Side-chain swaps in an antibody against PTS sugar transporter subunit IIB

The starting design was an antibody Fv, a pair of heavy and light variable domains, modelled against PTS sugar transporter subunit IIB. All structures and binding effects here were predicted, and none was measured.

Target sequence: MVTIRLFCAAGMSTSLLVNKMKEAATKKGIEADIAAFPEGQMHEHLEGVNVALLGPQVGYRLGAAKEICGPKGVPVDVIPMVDYGMMNGEKVLDFALKLAGK

Starting design: VH: QVQLQESGPGLVKPSQTLSLTCSFSGFSLSTSDSLLGWIRQPSGKGLEWLAYISSDEAALYNPSLKSRLTISKDTSKNQVSLKITSVTAADTAVYFCARVEPNSFAYWGQGTLVTVSS VL: DIQMTQSTSSLSASVGDRVTITCRASQRVRHYLAWYQQKPGKAVKLLIYYESKLYSGVPSRFSGSGSGTDYTLTISSLQQEDFATYFCQQSLSMPVTFGQGTKLEIK

The two are predicted to dock like this:
């Protein structure tokens, strides 16, 4: 089980990307708990999390996100612009897994 | 070879809609890990990103211009189009079509000048 | 939005010179930075991506580096064909943004 949390701009739809990531996890036989939240709620959603991802619209928050995630042992980085724009669930899942050390 | 070519009206009157077309070859949006996008350069000024479109027509717009922009594609013609409504003199620029890979614009057209003038 | 500032709008140099063009980001953009070359009447060329990686087909005299919020493009031995305008671009955060450009004029 790998727990992945996406943190995106308010008002941005991420349900399609999350669903495509879940589909990719199922096809790979990977057990994953994937959910998305507004970036401003990051403090509230890091318990038990293996990896955090920022949407590119909030990429400017990466420094602050590392300050929040670092003490909790949660790696964090920004989803590549092309993979986000393409809604490429498999590539975003692979990015998360690599960042988590899996 | 990846190639991109912009075409546009040259001259547009204020308040009208500006329509631009990017014709491309050497790749398919349906089979590549890339976006096709529009960037403009007003005379004597820097570059400004406008929009991207993906193979499944998911679009992403510069928030400062989002209400005036529509990007679309025509898969049968290997073309991407951009419309800008309610143009003013501030929309006078050279307009570029570019392909994104993954976080940079690796392939550009040569640009097309559009002038907004009465 | 992340602002990219190229404080030098034009720069004069001679063939053979080592040239450094600087770009400052309003916050650290790490390796989400690219450099472009623009010549009149020609398509814009990508030179450097990922802060320091040389794009395919670009001469090895071009290099990129960064420290903190400051990023540089270096041309180790300026050639006649390097007369152009150079732009930096960040892709850490949407909207992607560009520097204003530095025009390199050969003396």
């Amino acid at each position: 089980m790998v727990t992945i949390r996406l943190f995106c701009a308010a008002g941005m739809s991420t349900s399609l990307l999350v669903n495509k990531m879940k589909e990719a996890a199922t096809k790979k036989g990977i057990e994953a708990d994937i959910a998305a939240f507004p970036e401003g709620q990051m403090h509230e959603h890091l318990e038990g999390v293996n990896v955090a991802l920022l949407g590119p619209q909030v990429g400017y928050r990466l420094g602050a996100a590392k300050e929040i995630c670092g003490p909790k042992g949660v790696p964090v980085d920004v989803i590549p612009m092309v993979d986000y724009g393409m809604m490429n669930g498999e590539k975003v899942l692979d990015f998360a897994l690599k960042l988590a050390g899996k | 070879q990846v190639q991109l070519q912009e075409s546009g009206p040259g001259l547009v009157k204020p308040s009208q809609t500006l329509s631009l077309t990017c014709s491309f070859s050497g790749f398919s949006l349906s089979t590549s890990d890339s976006l096709l996008g529009w960037i403009r350069q007003p005379s004597g000024k820097g570059l400004e990103w406008l929009a991207y479109i993906s193979s499944d027509e998911a679009a992403l717009y510069n928030p400062s211009l989002k209400s005036r922009l529509t990007i679309s594609k025509d898969t049968s013609k290997n073309q991407v189009s951009l419309k800008i409504t309610s143009v003013t003199a501030a929309d006078t620029a050279v307009y570029f079509c570019a392909r994104v890979e993954p976080n940079s614009f690796a392939y550009w057209g040569q640009g097309t000048l559009v002038t907004v003038s009465s | 939005d992340i602002q990219m500032t190229q404080s030098t709008s034009s720069l004069s140099a001679s063939v053979g010179d080592r040239v450094t063009i600087t770009c400052r980001a309003s916050q650290r953009v790490r390796h989400y930075l690219a450099w472009y070359q623009q010549k009149p009447g020609k398509a814009v060329k990508l030179l450097i991506y990922y802060e320091s990686k040389l794009y395919s087909g670009v001469p090895s005299r071009f290099s990129g580096s960064g420290s903190g919020t400051d990023y540089t493009l270096t041309i180790s031995s300026l050639q006649q064909e390097d007369f152009a305008t150079y732009f930096c671009q960040q892709s850490l955060s949407m909207p992607v943004t560009f520097g204003q450009g530095t025009k390199l004029e050969i003396k």

Numbering runs sequentially along each chain, without an antibody scheme. Heavy Tyr52, light Met94 and light Val96 gathered around target Met81, while heavy Leu35 and Val100 lay against target Val82. Light CDR-L3 hydrogen-bonded to the target backbone at Pro56, Gly59 and Tyr60. Heavy Asp33 and Asp56 formed salt bridges with target Lys91 and Lys20, respectively. This design was the first running best.

1. Light Ser93→Asp, in CDR-L3, sent computed binding down sharply. The serine had hydrogen-bonded to the backbone of target Pro56, Gly59 and Tyr60, and the new design could not be placed reliably. Aspartate probably fitted poorly because it brings a charge and cannot donate a hydrogen bond as a hydroxyl does.

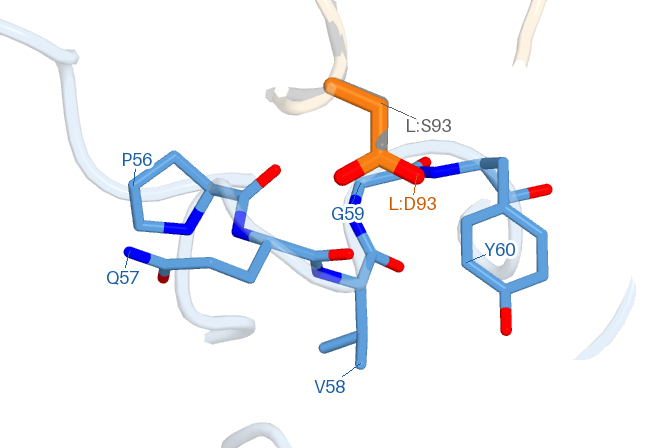
Light Ser93→Asp laid onto the earlier pose, with the old side chain gray, the new one orange and target Pro56 to Tyr60 blue. These views use one predicted model apiece and draw its polar contacts as dashes; the text follows the consensus of the predictions, so the two can differ.

2. With light Met94→Tyr, also in CDR-L3, computed binding went far down. Methionine had nestled against target Pro56, Gln57 and Met81, whereas tyrosine left the binding position uncertain. A rigid ring may have been too bulky for that space.

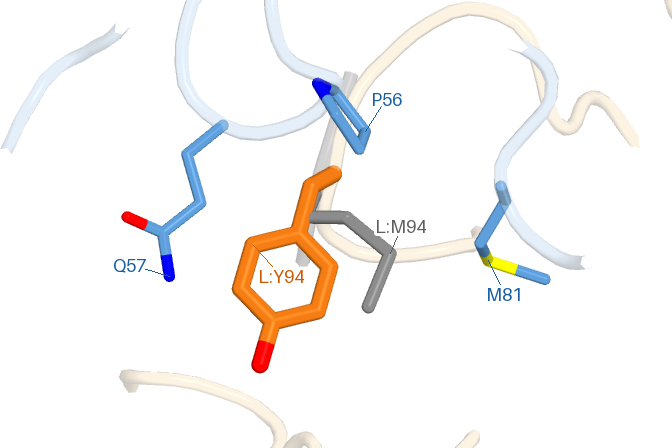
Light Met94→Tyr beside target Pro56, Gln57 and Met81.

3. Heavy Ala58→Val, in CDR-H2, raised computed binding and became the running best. Both residues only grazed target Gly85, so the contacts did not explain the gain, though added nonpolar surface may have helped.

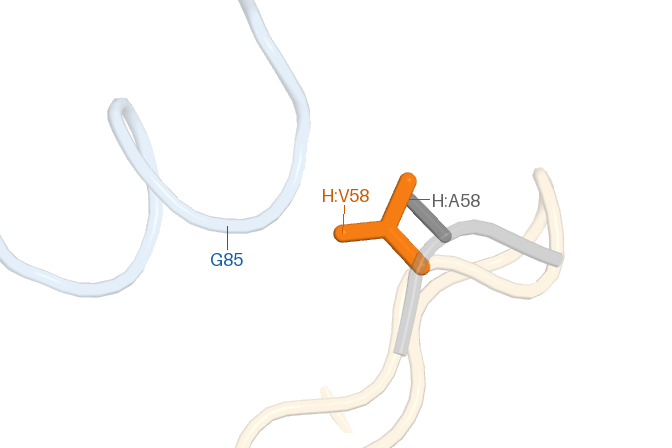
Heavy Ala58→Val near target Gly85.

4. After heavy Val100→Asp, in CDR-H3, computed binding fell steeply. The valine had rested on target Val82, and no dependable pose emerged with aspartate. Burying a charge against a hydrocarbon side chain was the likely cost.

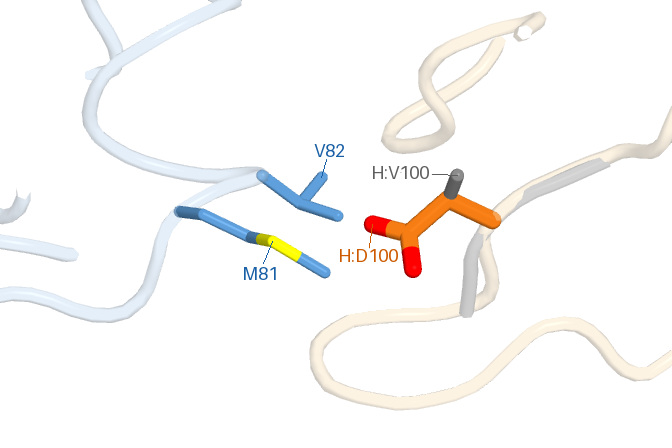
Heavy Val100→Asp laid onto the earlier pose, with target Met81 and Val82.

5. Heavy Asn103→Arg, further along CDR-H3, brought computed binding down. Asparagine had hydrogen-bonded to the backbone of target Met81, while the arginine design had no trustworthy placement. A long, charged side chain perhaps did not suit this largely nonpolar patch.

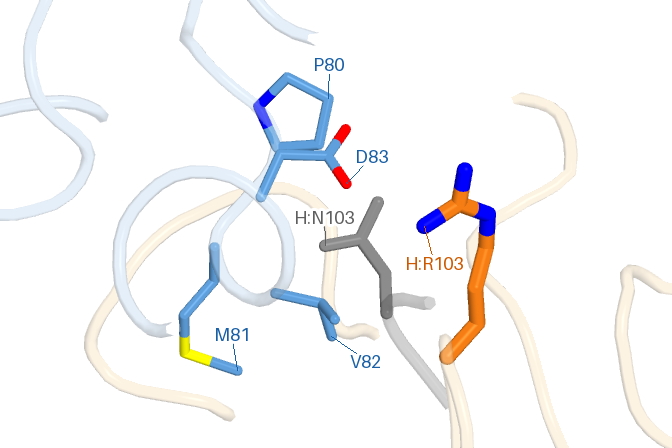
Heavy Asn103→Arg with target Pro80 to Asp83.

6. The swap heavy Leu35→Arg, in CDR-H1, lowered computed binding greatly. Leucine had covered target Val82, Gly85 and Met86, and with arginine the pose became unclear. That face of the target helix presumably offered nothing to balance a buried positive charge.

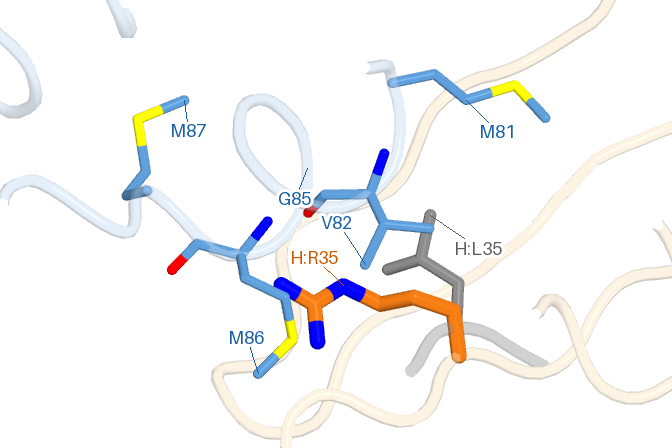
Heavy Leu35→Arg laid onto the earlier pose, with target Val82, Gly85 and Met86.

7. This design paired heavy Ser32→Ile, in CDR-H1, with heavy Asn103→Asp, and computed binding went far down. The serine had only brushed target Met86, while the asparagine had bonded to the backbone of target Met81. The new contacts could not be assigned reliably. Charge at heavy position 103 was again a plausible culprit, but neither swap was tested alone.

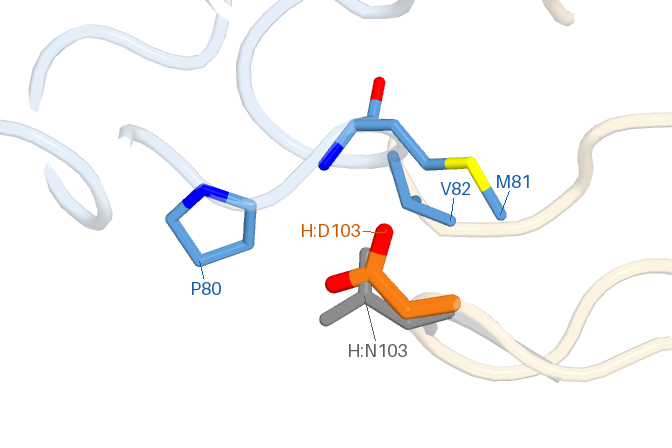
Heavy Asn103→Asp laid onto the earlier pose, with target Pro80, Met81 and Val82.

8. With heavy Asp33→Pro, in CDR-H1, computed binding went up, giving a new running best. The salt bridge to target Lys91 gave way to a faint touch on target Met86, and heavy Asn103 lost its hydrogen bond to the target backbone. These losses did not explain the gain. Proline may have favored a useful loop shape.

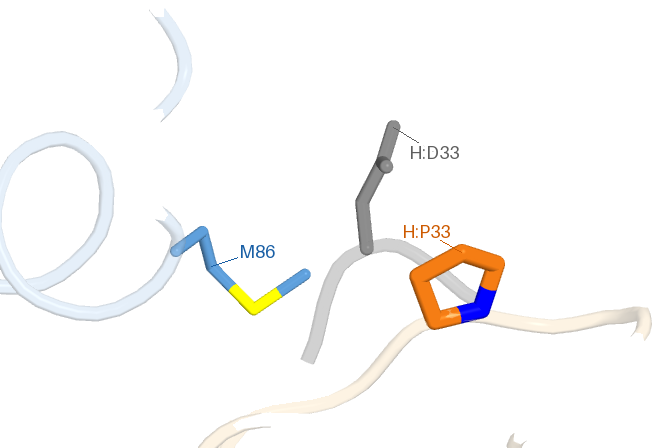
Heavy Asp33→Pro near target Met86, with the old binder laid onto the new pose.

9. Heavy Val58→Phe and heavy Phe105→Leu together lifted computed binding, and both entered the running best. Valine had by then settled against target Met87, and phenylalanine also reached target Met12, Tyr84 and Gly85. Heavy position 105, in CDR-H3, had no lasting target contact before or after. The pose shifted: heavy Trp49 met target Met81, and heavy Leu60 moved from target Tyr84 to Gln57 and Met81. Heavy Ser54 left target Met86, and light Gln27 lost a hydrogen bond to the backbone of target Tyr60. Broader nonpolar packing may have helped, but neither swap could be credited alone.

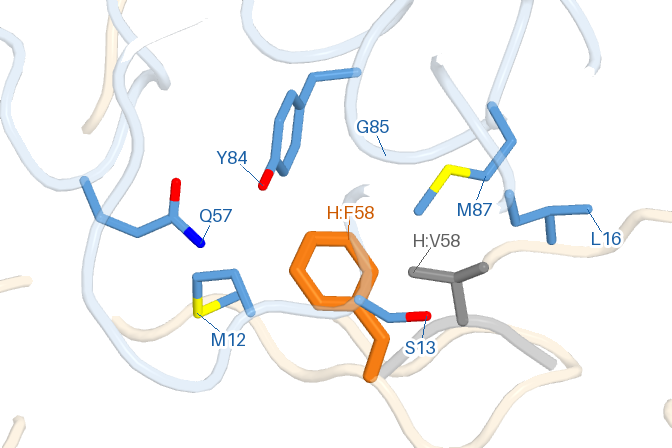
Heavy Val58→Phe among target Met12, Tyr84, Gly85 and Met87.

10. Combining light Ser91→Met and light Met94→Thr in CDR-L3 drove computed binding sharply down. Light position 91 still touched target Val82 but lost its backbone hydrogen bond to it. Threonine stayed against target Met81 and bonded to the backbone of target Pro56, but gave up methionine's packing on Pro56 and Gln57. Heavy CDR-H2 gained contacts with that target loop, while heavy-chain contacts with target Val82, Met86 and Met87 were lost. A looser hold around the helix may have outweighed the gains, with either swap or both responsible.

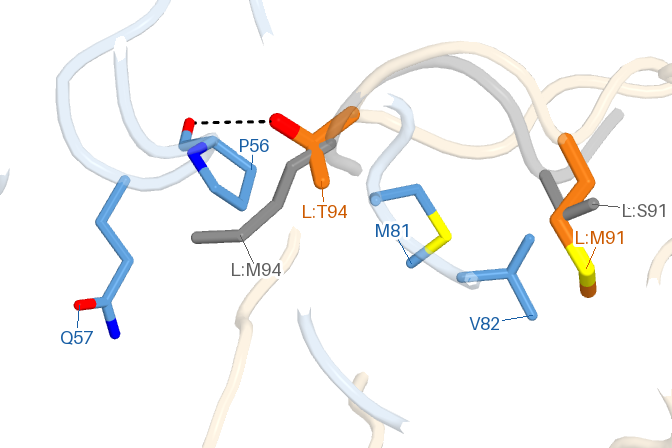
Light Ser91→Met and Met94→Thr with target Pro56, Gln57, Met81 and Val82.

11. Light Met94→Leu left computed binding about level and was not kept. Leucine held on to target Pro56 and Gln57, although both it and heavy Leu60 lost touch with target Met81. Similar size and nonpolar character apparently made it an adequate substitute.

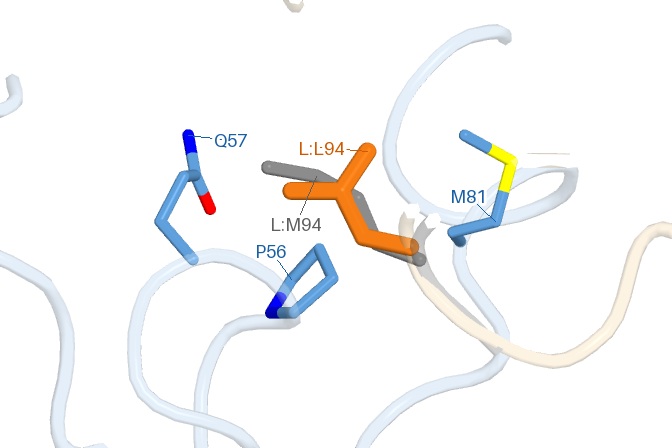
Light Met94→Leu beside target Pro56, Gln57 and Met81.

12. After heavy Asn103→Gln, computed binding hardly moved, so asparagine stayed. Glutamine preserved the contact that asparagine now made with target Val82 and added a hydrogen bond to target Asp83. That bond may merely have replaced one to water.

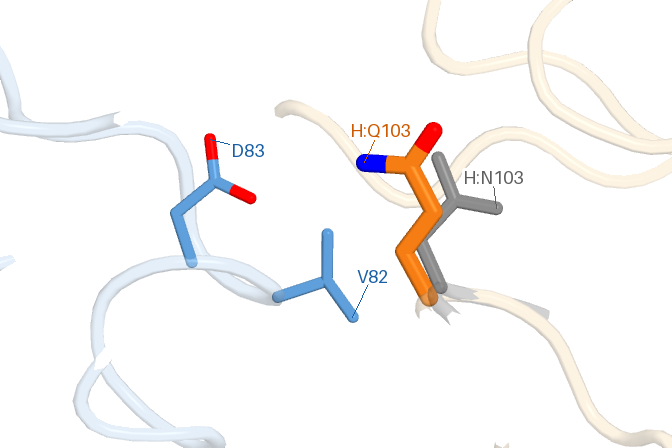
Heavy Asn103→Gln with target Val82 and Asp83.

13. Heavy Phe58→Leu took computed binding up and became the running best. Leucine kept target Tyr84 and Met87 but released Met12 and Gly85, while heavy Leu60 regained target Tyr84. The smaller side chain probably let the two leucines fit together better, suggesting that fit mattered more than reach.

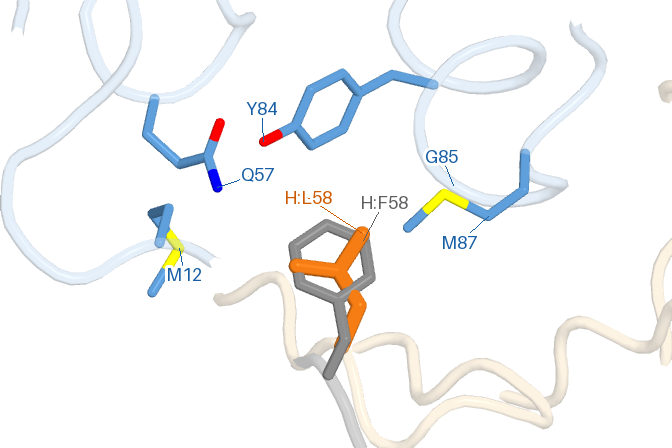
Heavy Phe58→Leu among target Met12, Tyr84, Gly85 and Met87.

14. The reverse swap heavy Pro33→Asp left computed binding essentially unchanged, and proline remained. In place of a glancing contact with target Met86, aspartate formed a salt bridge, this time with target Lys20. Proline's earlier advantage therefore seemed to depend on the surrounding sequence and pose.

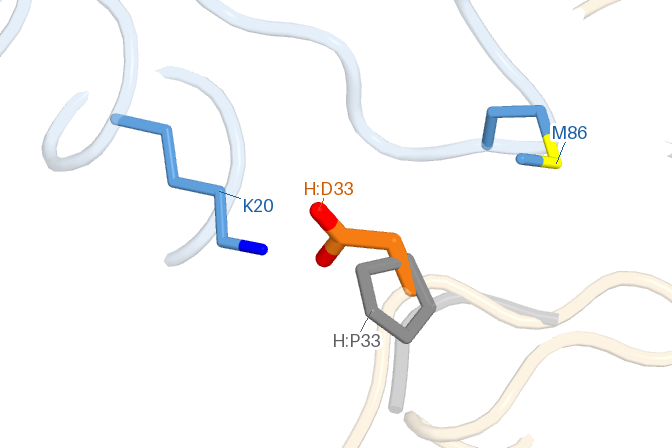
Heavy Pro33→Asp with target Lys20 and Met86.

15. With heavy Tyr52→Phe, in CDR-H2, computed binding held steady, and tyrosine was retained. Either ring lay against target Met81, suggesting that the hydroxyl contributed little. Light Arg30 no longer sat near the like charge of target Lys98, but this brought no evident benefit.

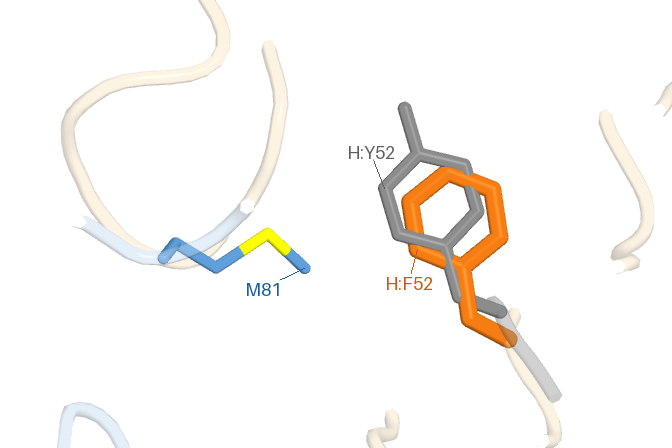
Heavy Tyr52→Phe against target Met81.

Design 13 was the best overall, with computed binding far above the start. It carried heavy Asp33→Pro, Ala58→Leu and Phe105→Leu, with the light chain unchanged, and its interface was predicted with confidence.

Final design: VH: QVQLQESGPGLVKPSQTLSLTCSFSGFSLSTSPSLLGWIRQPSGKGLEWLAYISSDELALYNPSLKSRLTISKDTSKNQVSLKITSVTAADTAVYFCARVEPNSLAYWGQGTLVTVSS VL: DIQMTQSTSSLSASVGDRVTITCRASQRVRHYLAWYQQKPGKAVKLLIYYESKLYSGVPSRFSGSGSGTDYTLTISSLQQEDFATYFCQQSLSMPVTFGQGTKLEIK

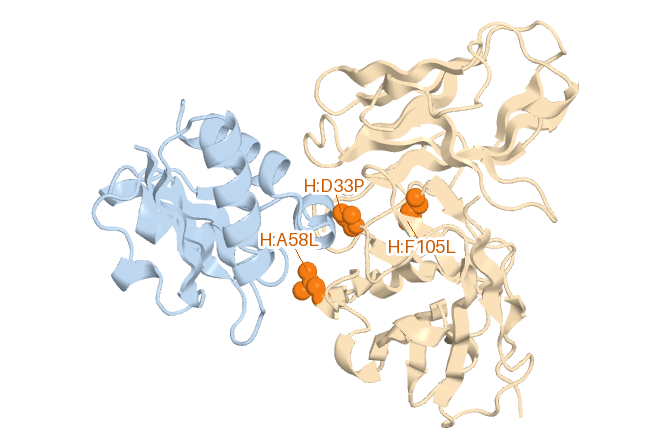
The final complex, with the target pale blue, the binder pale orange and side chains that differ from the start as orange spheres.

The predictions favored a nonpolar cover over the target stretch from Met81 to Met87. Heavy Trp49, Tyr52 and Leu60 joined light Met94 and Val96 around target Met81, heavy Leu35 and Val100 covered target Met86, and heavy Leu58 lay on target Tyr84 and Met87. Light Ser91 and Leu92 added backbone hydrogen bonds to target Val82 and Met81, while light Tyr32 and Tyr50 bonded to target Asp83 and Lys91.

The preferred side chains were aliphatic at heavy 35, 58 and 100, with leucine the best tried at 58. Heavy 52 accepted tyrosine or phenylalanine, heavy 103 either neutral amide, and light 94 methionine or leucine. The predictions argued against a bulky ring at light 94 and against the charges tried at heavy 35, 100 and 103 and light 93, although all of these were tested before the pose shifted. An extra hydrogen bond or salt bridge did not by itself raise computed binding.